Client: Which surface of cell wall mannoprotein 1 from Aspergillaceae does this 67-residue minibinder cover?

Target: MRFHIPFLLAIFAIAQASPVAAPHELVRRDGAAVIDAVNIVTESMIALNNTVTAYKGGFLGTFTALKIEFQSIALSNDLRDAISTTKSSANFTEEESLNVSGAFLELQPNIDSTLDNIVSKKPQFDNGLLGIGSLAFLVRSNLEKQKELAGELGDAVVLKLTKTYAVIAPLLNAQIQAKFEEAIAAFE

Starting binder: DKELKKELEEVLERGELLSDVVYDKIEKDEGITDDDVKEIRKTQAEAFKVARKVKKRDEEKEKKEKQ

Computed backbone of the complex, before any changes:
């Protein structure tokens, strides 16, 4: 019994004496993983925005319309991955909460710009089936799914944030939800 | 997987290039040939075929992850 107590103290002392040059990053890697996942969503949003800018509808727009569809699917998958990463994460430190909030503040204007651009292209989507039919139903369906997933991501993040940021985050989440609702209404 | 999604990207890029040739002809007030239309239709058929394969693989993968 005497050696059990010294052994446990030695393990604790070794852990306490470990070099900590970068242990901060290792301890908060889950928060960093969430930041990376949100940044991937932002990159996918920008890629979608660029393809929507190039979209012209009609017979010749078929390939660009397919590209938009698969970028919409990729965006939904990136949102699901971010939700999973956030739910698996430890609660954020204050620094992680600041940086995650920063990633969402970068995401929001890219959502706004992309959704405005999609709405501006409604006439093209209305003639997107070889110039004789509408893709509006598909666009609306994709936006509804992305709105749902963005809401799930926002809710998962709020549960991990420190109190200061958890109080503020629902306002940002509501603004994102309202922007999706505006875009969906344009395709009714 | 990665190979199928790369095939999709390549066929869509080729299709966009073919469409750009036709857009350029229209802008320059040049005639569109039967060959221009034929190549675009052929590439559209290829693109839809590959796109269906990608959607099927993604749906099967998502179903397995829920189990």
């Amino acid at each position: 019994m005497r050696f059990h107590i010294p052994f446990l103290l030695a393990i604790f002392a070794i852990a306490q004496a470990s070099p900590v040059a970068a242990p901060h990053e290792l301890v908060r890697r889950d928060g960093a993983a969430v930041i990376d996942a949100v940044n991937i969503v932002t990159e996918s949003m920008i890629a979608l925005n660029n393809t929507v800018t190039a979209y012209k509808g009609g017979f010749l727009g078929t390939f660009t319309a397919l590209k938009i569809e698969f970028q919409s699917i990729a965006l939904s998958n990136d949102l699901r991955d971010a939700i999973s990463t956030t739910k698996s994460s430890a609660n954020f430190t204050e620094e992680e909460s600041l940086n995650v909030s920063g990633a969402f503040l970068e995401l929001q204007p890219n959502i706004d710009s992309t959704l405005d651009n999609i709405v501006s292209k409604k006439p093209q989507f209305d003639n997107g089936l070889l110039g004789i039919g509408s893709l509006a139903f598909l666009v609306r369906s994709n936006l509804e799914k992305q709105k749902e997933l963005a809401g799930e991501l926002g809710d998962a993040v709020v549960l991990k944030l420190t109190k200061t940021y958890a109080v503020i985050a629902p306002l940002l989440n509501a603004q994102i939800q309202a922007k999706f609702e505006e875009a969906i209404a344009a395709f009714e | 997987d990665k190979e199928l999604k790369k095939e999709l990207e390549e066929v869509l890029e080729r299709g966009e290039l073919l469409s750009d040739v036709v857009y350029d002809k229209i802008e320059k007030d040049e005639g569109i040939t039967d060959d221009d239309v034929k190549e675009i239709r052929k590439t559209q058929a290829e693109a839809f075929k590959v796109a269906r394969k990608v959607k099927k693989r993604d749906e099967e993968k998502e179903k397995k992850e829920k189990q």

Consultant: Its two helices cover a largely helical patch, where the target's hydrophobic Phe59, Leu60, Phe63, Leu66 and Phe70 lie among threonines and charged residues. All structures and binding outcomes here are computer predictions, not measurements. Each variant is compared with the incumbent, the best design so far.

Client: What affinity change is expected with methionine in place of Val37 and glutamine in place of Asp58?

Consultant: A predicted increase, making this the incumbent. Neither original residue holds a steady contact. Met37 now meets target Phe59, which binder Arg41 releases, while the longer, neutral Gln58 touches target Ile73 and hydrogen-bonds to Asn77. Binder Glu62 also pairs with target Arg80. Either substitution could be responsible.

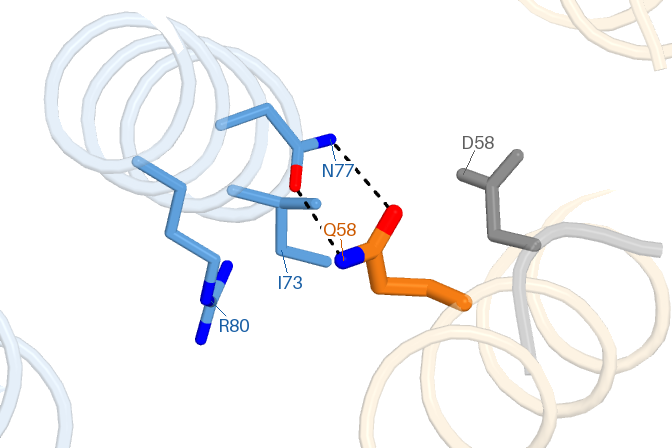
Glutamine in place of Asp58 near target Ile73, Asn77 and Arg80, with the old side chain gray, the new orange and the target blue. Dashes in these pictures mark polar contacts in a single prediction; some don't hold up in repeat predictions, and the text doesn't count them.

Client: Does predicted binding survive methionine in place of both Leu8 and Gly15?

Consultant: No, it weakens sharply, and no reliable pose emerges. Leu8 normally rests on target Phe70, and Gly15 grazes Phe63, where a long side chain may not fit.

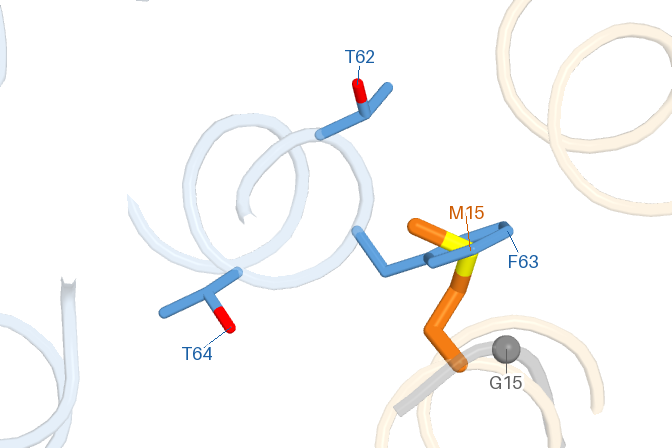
Methionine in place of Gly15, overlaid on the incumbent's pose near target Thr62, Phe63 and Thr64.

Client: Are valine in place of Leu12 and Lys55, methionine in place of Thr43 and isoleucine in place of Ala47 likely to hurt?

Consultant: Yes, probably badly; the docking becomes uncertain. The incumbent's Leu12, Thr43 and Ala47 surround target Phe63, so reshaping them may spoil that fit. Valine also cannot keep Lys55's salt bridge to target Glu69.

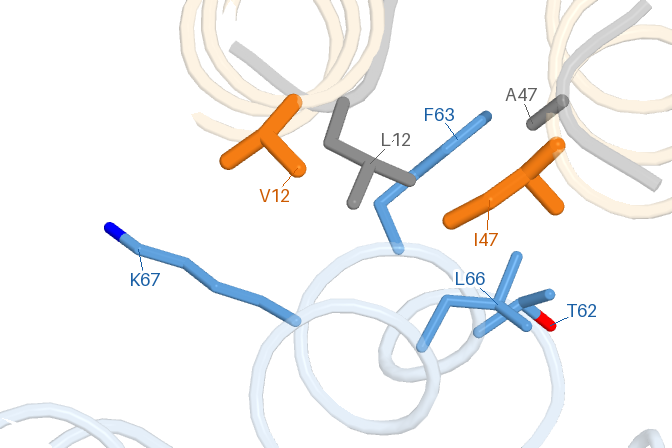
Valine in place of Leu12 and isoleucine in place of Ala47, overlaid on the incumbent's pose near target Phe63, Leu66 and Lys67.

Client: Do methionine in place of Leu12 and lysine in place of Glu62 leave binding unchanged?

Consultant: No, predicted binding plunges, with no dependable pose. Leu12 ordinarily nestles against target Phe63, Leu66 and Lys67, and lysine would bring a like charge toward target Arg80. Either could be costly.

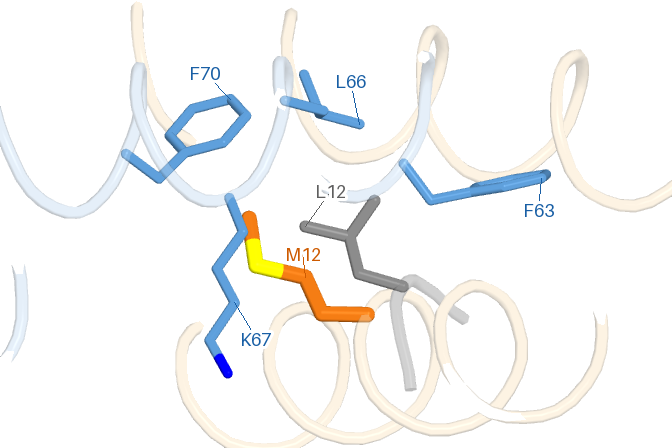
Methionine in place of Leu12 near target Phe63, Leu66, Lys67 and Phe70.

Client: Would isoleucine in place of Val22 and aspartate in place of Phe48 help or hurt?

Consultant: Hurt greatly, in the prediction. Ile22 still touches target Leu60, but Asp48 gives up the ring's contacts with target Thr62 and Leu66, and binder Gln44 loses its hydrogen bond to that threonine. Putting a charge beside hydrophobic surface is the likelier problem.

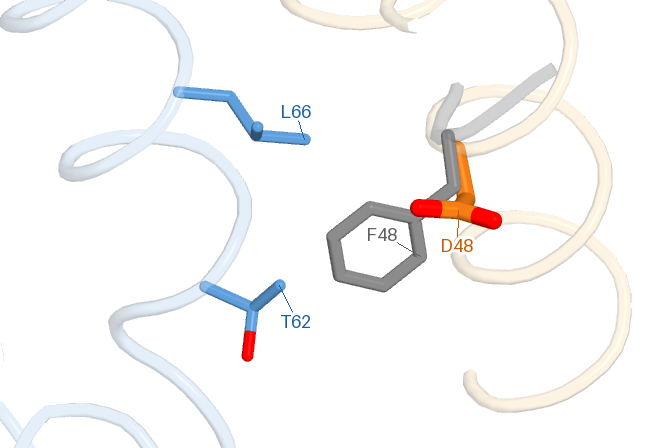
Aspartate in place of Phe48 near target Thr62 and Leu66.

Client: Is the variant with valine in place of Ile40 and lysine in place of Glu62 predicted to bind better?

Consultant: No, worse. Position 40 trades target Phe59 for Leu60, the salt bridge to target Arg80 disappears, and binder Gln58 lets go of Ile73 and Asn77. The charge reversal plausibly loosens that end.

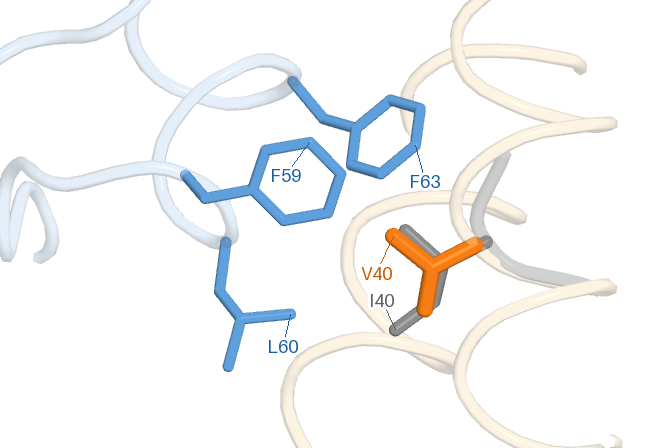
Valine in place of Ile40 near target Phe59, Leu60 and Phe63, with the old binder overlaid on the new pose.

Client: How should affinity change with tryptophan in place of Lys5, glutamine in place of Leu18, arginine in place of Tyr23 and leucine in place of Gln44?

Consultant: It is expected to rise, and this becomes the incumbent. Where Lys5 has no steady partner, tryptophan's broad ring covers target Phe70, Ile73 and Ala74. Arg23 keeps tyrosine's contacts and adds a hydrogen bond to target Leu60's backbone, despite the like charge of nearby Lys56. Leu44 gives up glutamine's hydrogen bonds and its contact with target Phe59, but stays against Thr62 and Phe63. Position 18 makes no steady contact either way. Added hydrophobic burial may explain the gain, though no substitution is isolated.

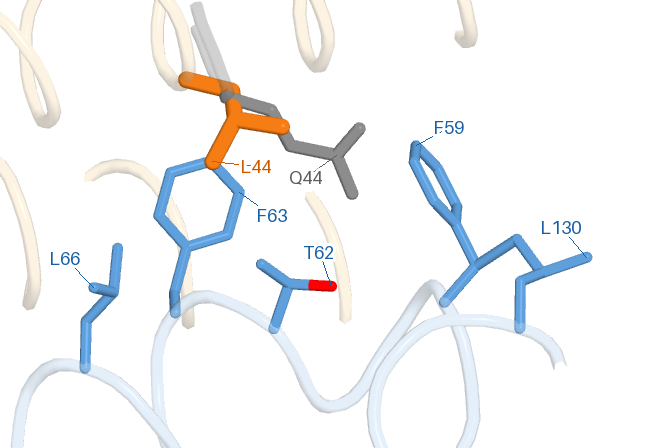
Leucine in place of Gln44 near target Phe59, Thr62, Phe63 and Leu66.

Client: Does modelled binding hold with lysine in place of Trp5, alanine in place of Ser19, valine in place of Ile32 and glutamine in place of Leu44?

Consultant: No, it weakens. Gln44 regains its hydrogen bonds, but the tryptophan's contacts vanish, as does Ser19's hydrogen bond to target Leu60's backbone. Position 32, in a loop, stays off the interface. The restored bonds apparently cannot offset the losses.

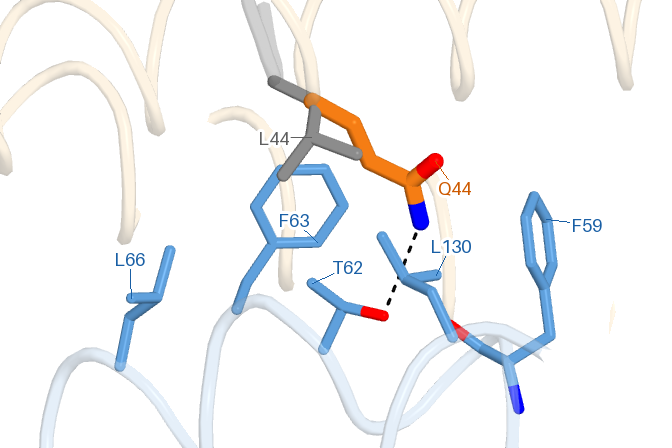
Glutamine in place of Leu44 near target Phe59, Thr62, Phe63 and Leu66.

Client: Is harm likely from valine in place of Ile26, proline in place of Leu44, methionine in place of Lys55 and leucine in place of Lys61?

Consultant: Yes, severe harm is predicted, and the pose is unresolved. Proline may disrupt the second helix beside target Phe63, and methionine cannot pair with target Glu69. Ile26 and Lys61 only skim the target in the incumbent.

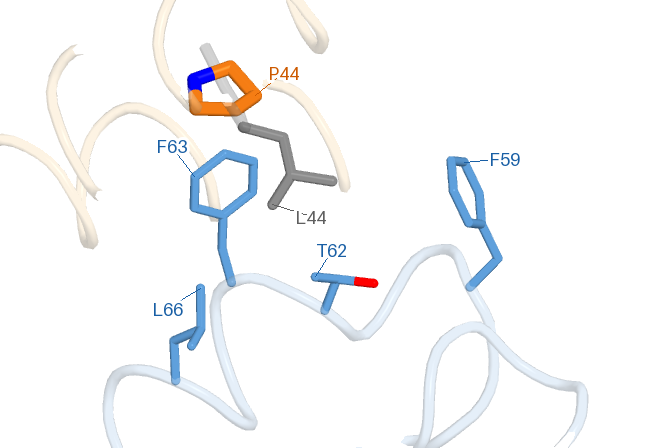
Proline in place of Leu44 near target Phe59, Thr62, Phe63 and Leu66.

Client: Is binding unchanged with isoleucine in place of Leu8, threonine in place of Val22, lysine in place of Phe48 and proline in place of Ala51?

Consultant: No, computed binding falls steeply, without a trustworthy pose. The original residues meet hydrophobic target side chains: Phe70, Leu60 and Leu66. Added polarity and a mid-helix proline are both plausible causes.

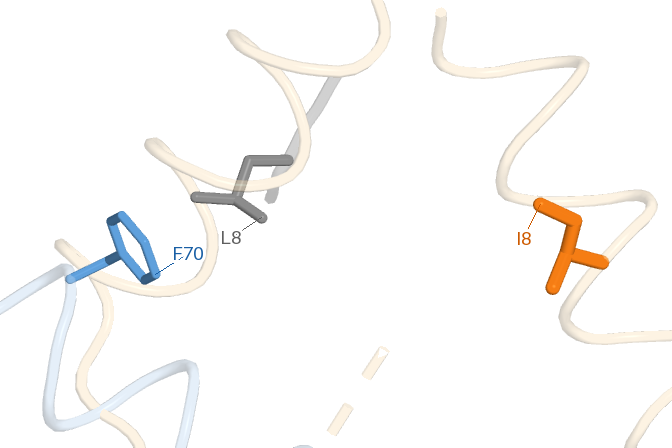
Isoleucine in place of Leu8, overlaid on the incumbent's pose near target Phe70.

Client: Would leucine in place of Val22 and methionine in place of Ala47 help or hurt?

Consultant: They are predicted to hurt considerably. Leu22 retains target Leu60, and Met47 reaches beyond Phe63 to Leu66, but binder Met37 and Ile40 both lose target Phe59. Extra bulk may lever that region away.

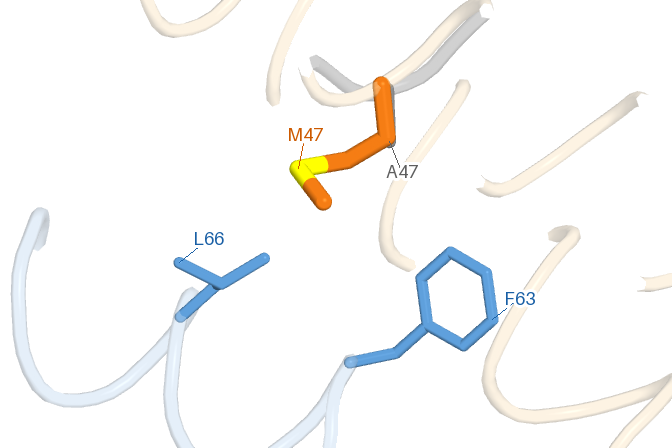
Methionine in place of Ala47 near target Phe63 and Leu66.

Client: Do methionine in place of Arg23 and threonine in place of Ile40 give a better predicted binder?

Consultant: No, a much worse one. Met23 still touches target Leu60 but loses the backbone hydrogen bond and the Lys56 contact. Thr40 keeps target Phe59 and Phe63, though its smaller, polar side chain may suit those rings poorly.

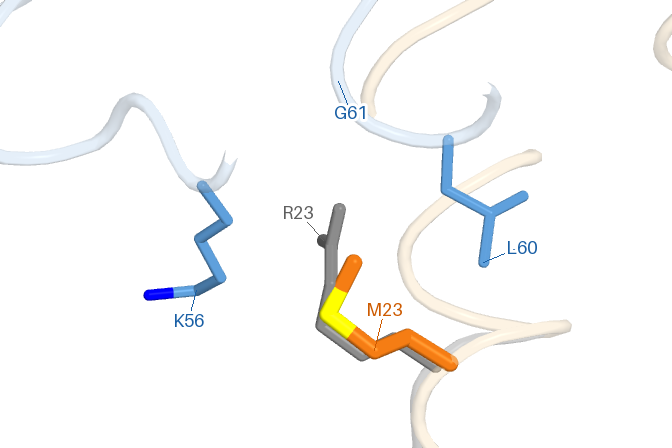
Methionine in place of Arg23 near target Lys56, Leu60 and Gly61.

Client: What happens to affinity with arginine in place of Glu13 and glycine in place of Leu44?

Consultant: A decrease is expected. Position 13 loses only a marginal contact with target Lys67. Gly44 leaves target Thr62 and scarcely reaches Phe63, which binder Ile40 also loses. Glycine probably leaves a gap and softens the helix.

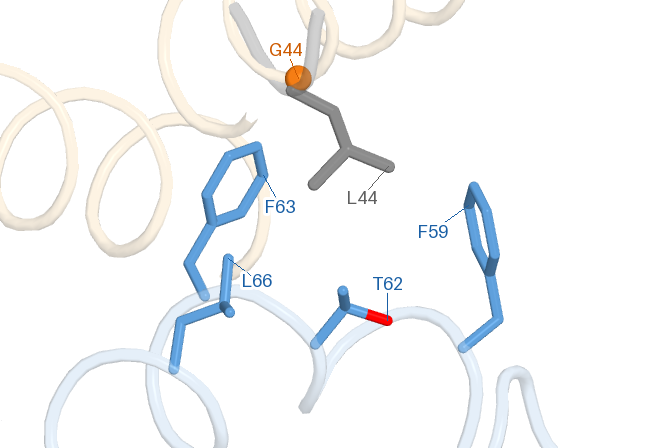
Glycine in place of Leu44 near target Phe59, Thr62, Phe63 and Leu66.

Client: Does predicted binding withstand phenylalanine in place of Leu8 and isoleucine in place of Gly15?

Consultant: No, it declines. Phe8 adds target Ile73 to its Phe70 contact, and Ile15 meets target Phe63, Leu66 and Phe70. However, the binder shifts, and its Trp5 leaves its hydrophobic patch for target Asn77. The new contacts seem to displace better ones.

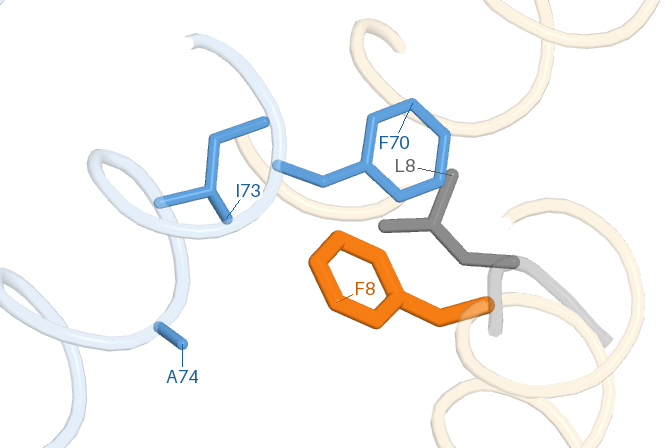
Phenylalanine in place of Leu8 near target Phe70, Ile73 and Ala74, with the old binder overlaid on the new pose.

Client: Are aspartate in place of Glu13 and Glu62, asparagine in place of Arg23 and arginine in place of Ala51 likely to hurt?

Consultant: Yes, they probably do. Asp13 and Arg51 gain salt bridges to target Lys67 and Glu69, and Asp62 keeps Arg80. But the shorter Asn23 loses the backbone hydrogen bond, while binder Met37 leaves target Phe59 and Ile40 leaves Phe63. Exposed charge pairs may be poor compensation.

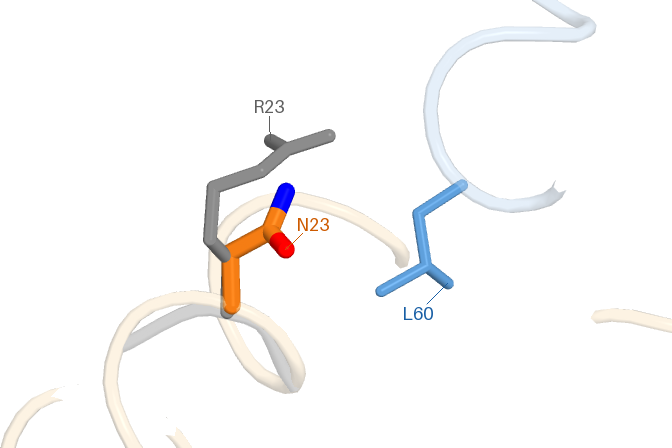
Asparagine in place of Arg23 near target Leu60, with the old binder overlaid on the new pose.

Client: Do phenylalanine in place of Leu12, arginine in place of Ala47, methionine in place of Ala51 and asparagine in place of Gln58 leave binding as it is?

Consultant: No, modelled binding drops drastically, with no credible placement. Larger residues may crowd target Phe63 and Phe70, while asparagine may fall short of target Asn77.

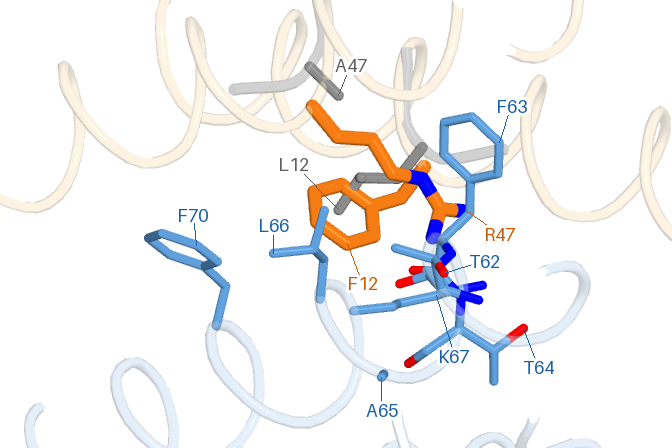
Arginine in place of Ala47 and phenylalanine in place of Leu12, overlaid on the incumbent's pose near target Phe63, Leu66 and Phe70.

Client: Would phenylalanine in place of Trp5 and tyrosine in place of Ser19 help or hurt?

Consultant: Hurt heavily, by prediction, leaving the pose in doubt. Phenylalanine offers less surface to target Phe70, Ile73 and Ala74, and tyrosine may be too large where serine bonds to target Leu60's backbone.

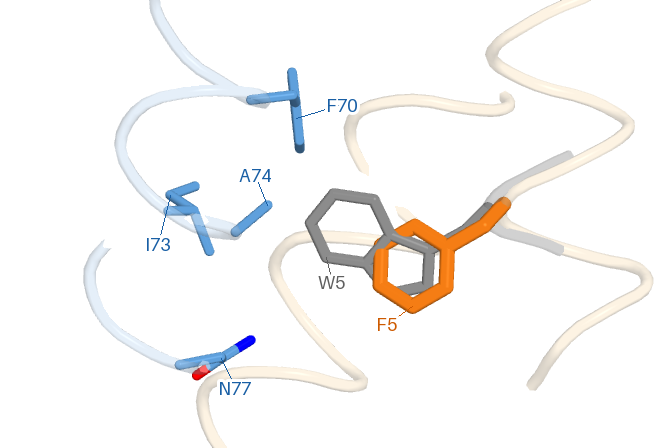
Phenylalanine in place of Trp5, overlaid on the incumbent's pose near target Phe70, Ile73 and Ala74.

Client: Which design is best overall?

Consultant: The one carrying Trp5, Gln18, Arg23, Met37, Leu44 and Gln58. It is predicted to bind far better than the start, with a confidently modelled interface.

Final binder: DKELWKELEEVLERGELQSDVVRDKIEKDEGITDDDMKEIRKTLAEAFKVARKVKKRQEEKEKKEKQ

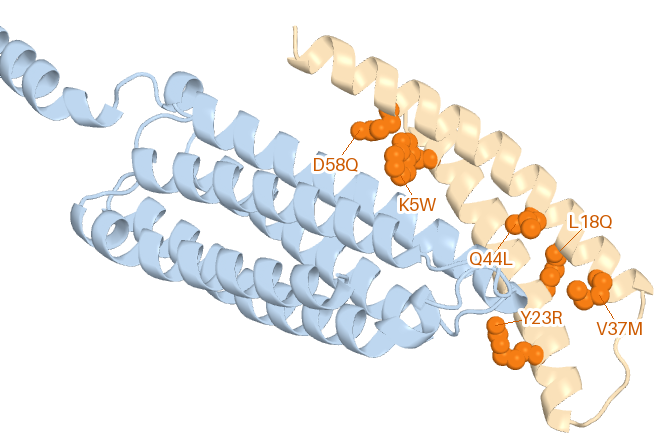
The final complex, with the target pale blue, the binder pale orange and side chains that differ from the start as orange spheres.

Client: What does this target want from a binder?

Consultant: The predictions favor closely fitted hydrophobic cover: binder Met37 and Ile40 on target Phe59, Leu12 and Leu44 on Phe63, Val22 on Leu60, Phe48 on Leu66, and Trp5 and Leu8 on Phe70. Binder positions 15, 47 and 51 appear best kept small.

Around that core, they favor binder Ser19 and Arg23 hydrogen-bonding to target Leu60's backbone, Gln58 reaching Asn77, and binder Glu16, Lys55 and Glu62 pairing with target Lys67, Glu69 and Arg80.

They disfavor helix prolines, a charge at binder position 48, a positive charge at 62 and extra bulk in tight spots, even when it adds contacts. Because the substitutions come in groups, each single-position preference remains an inference.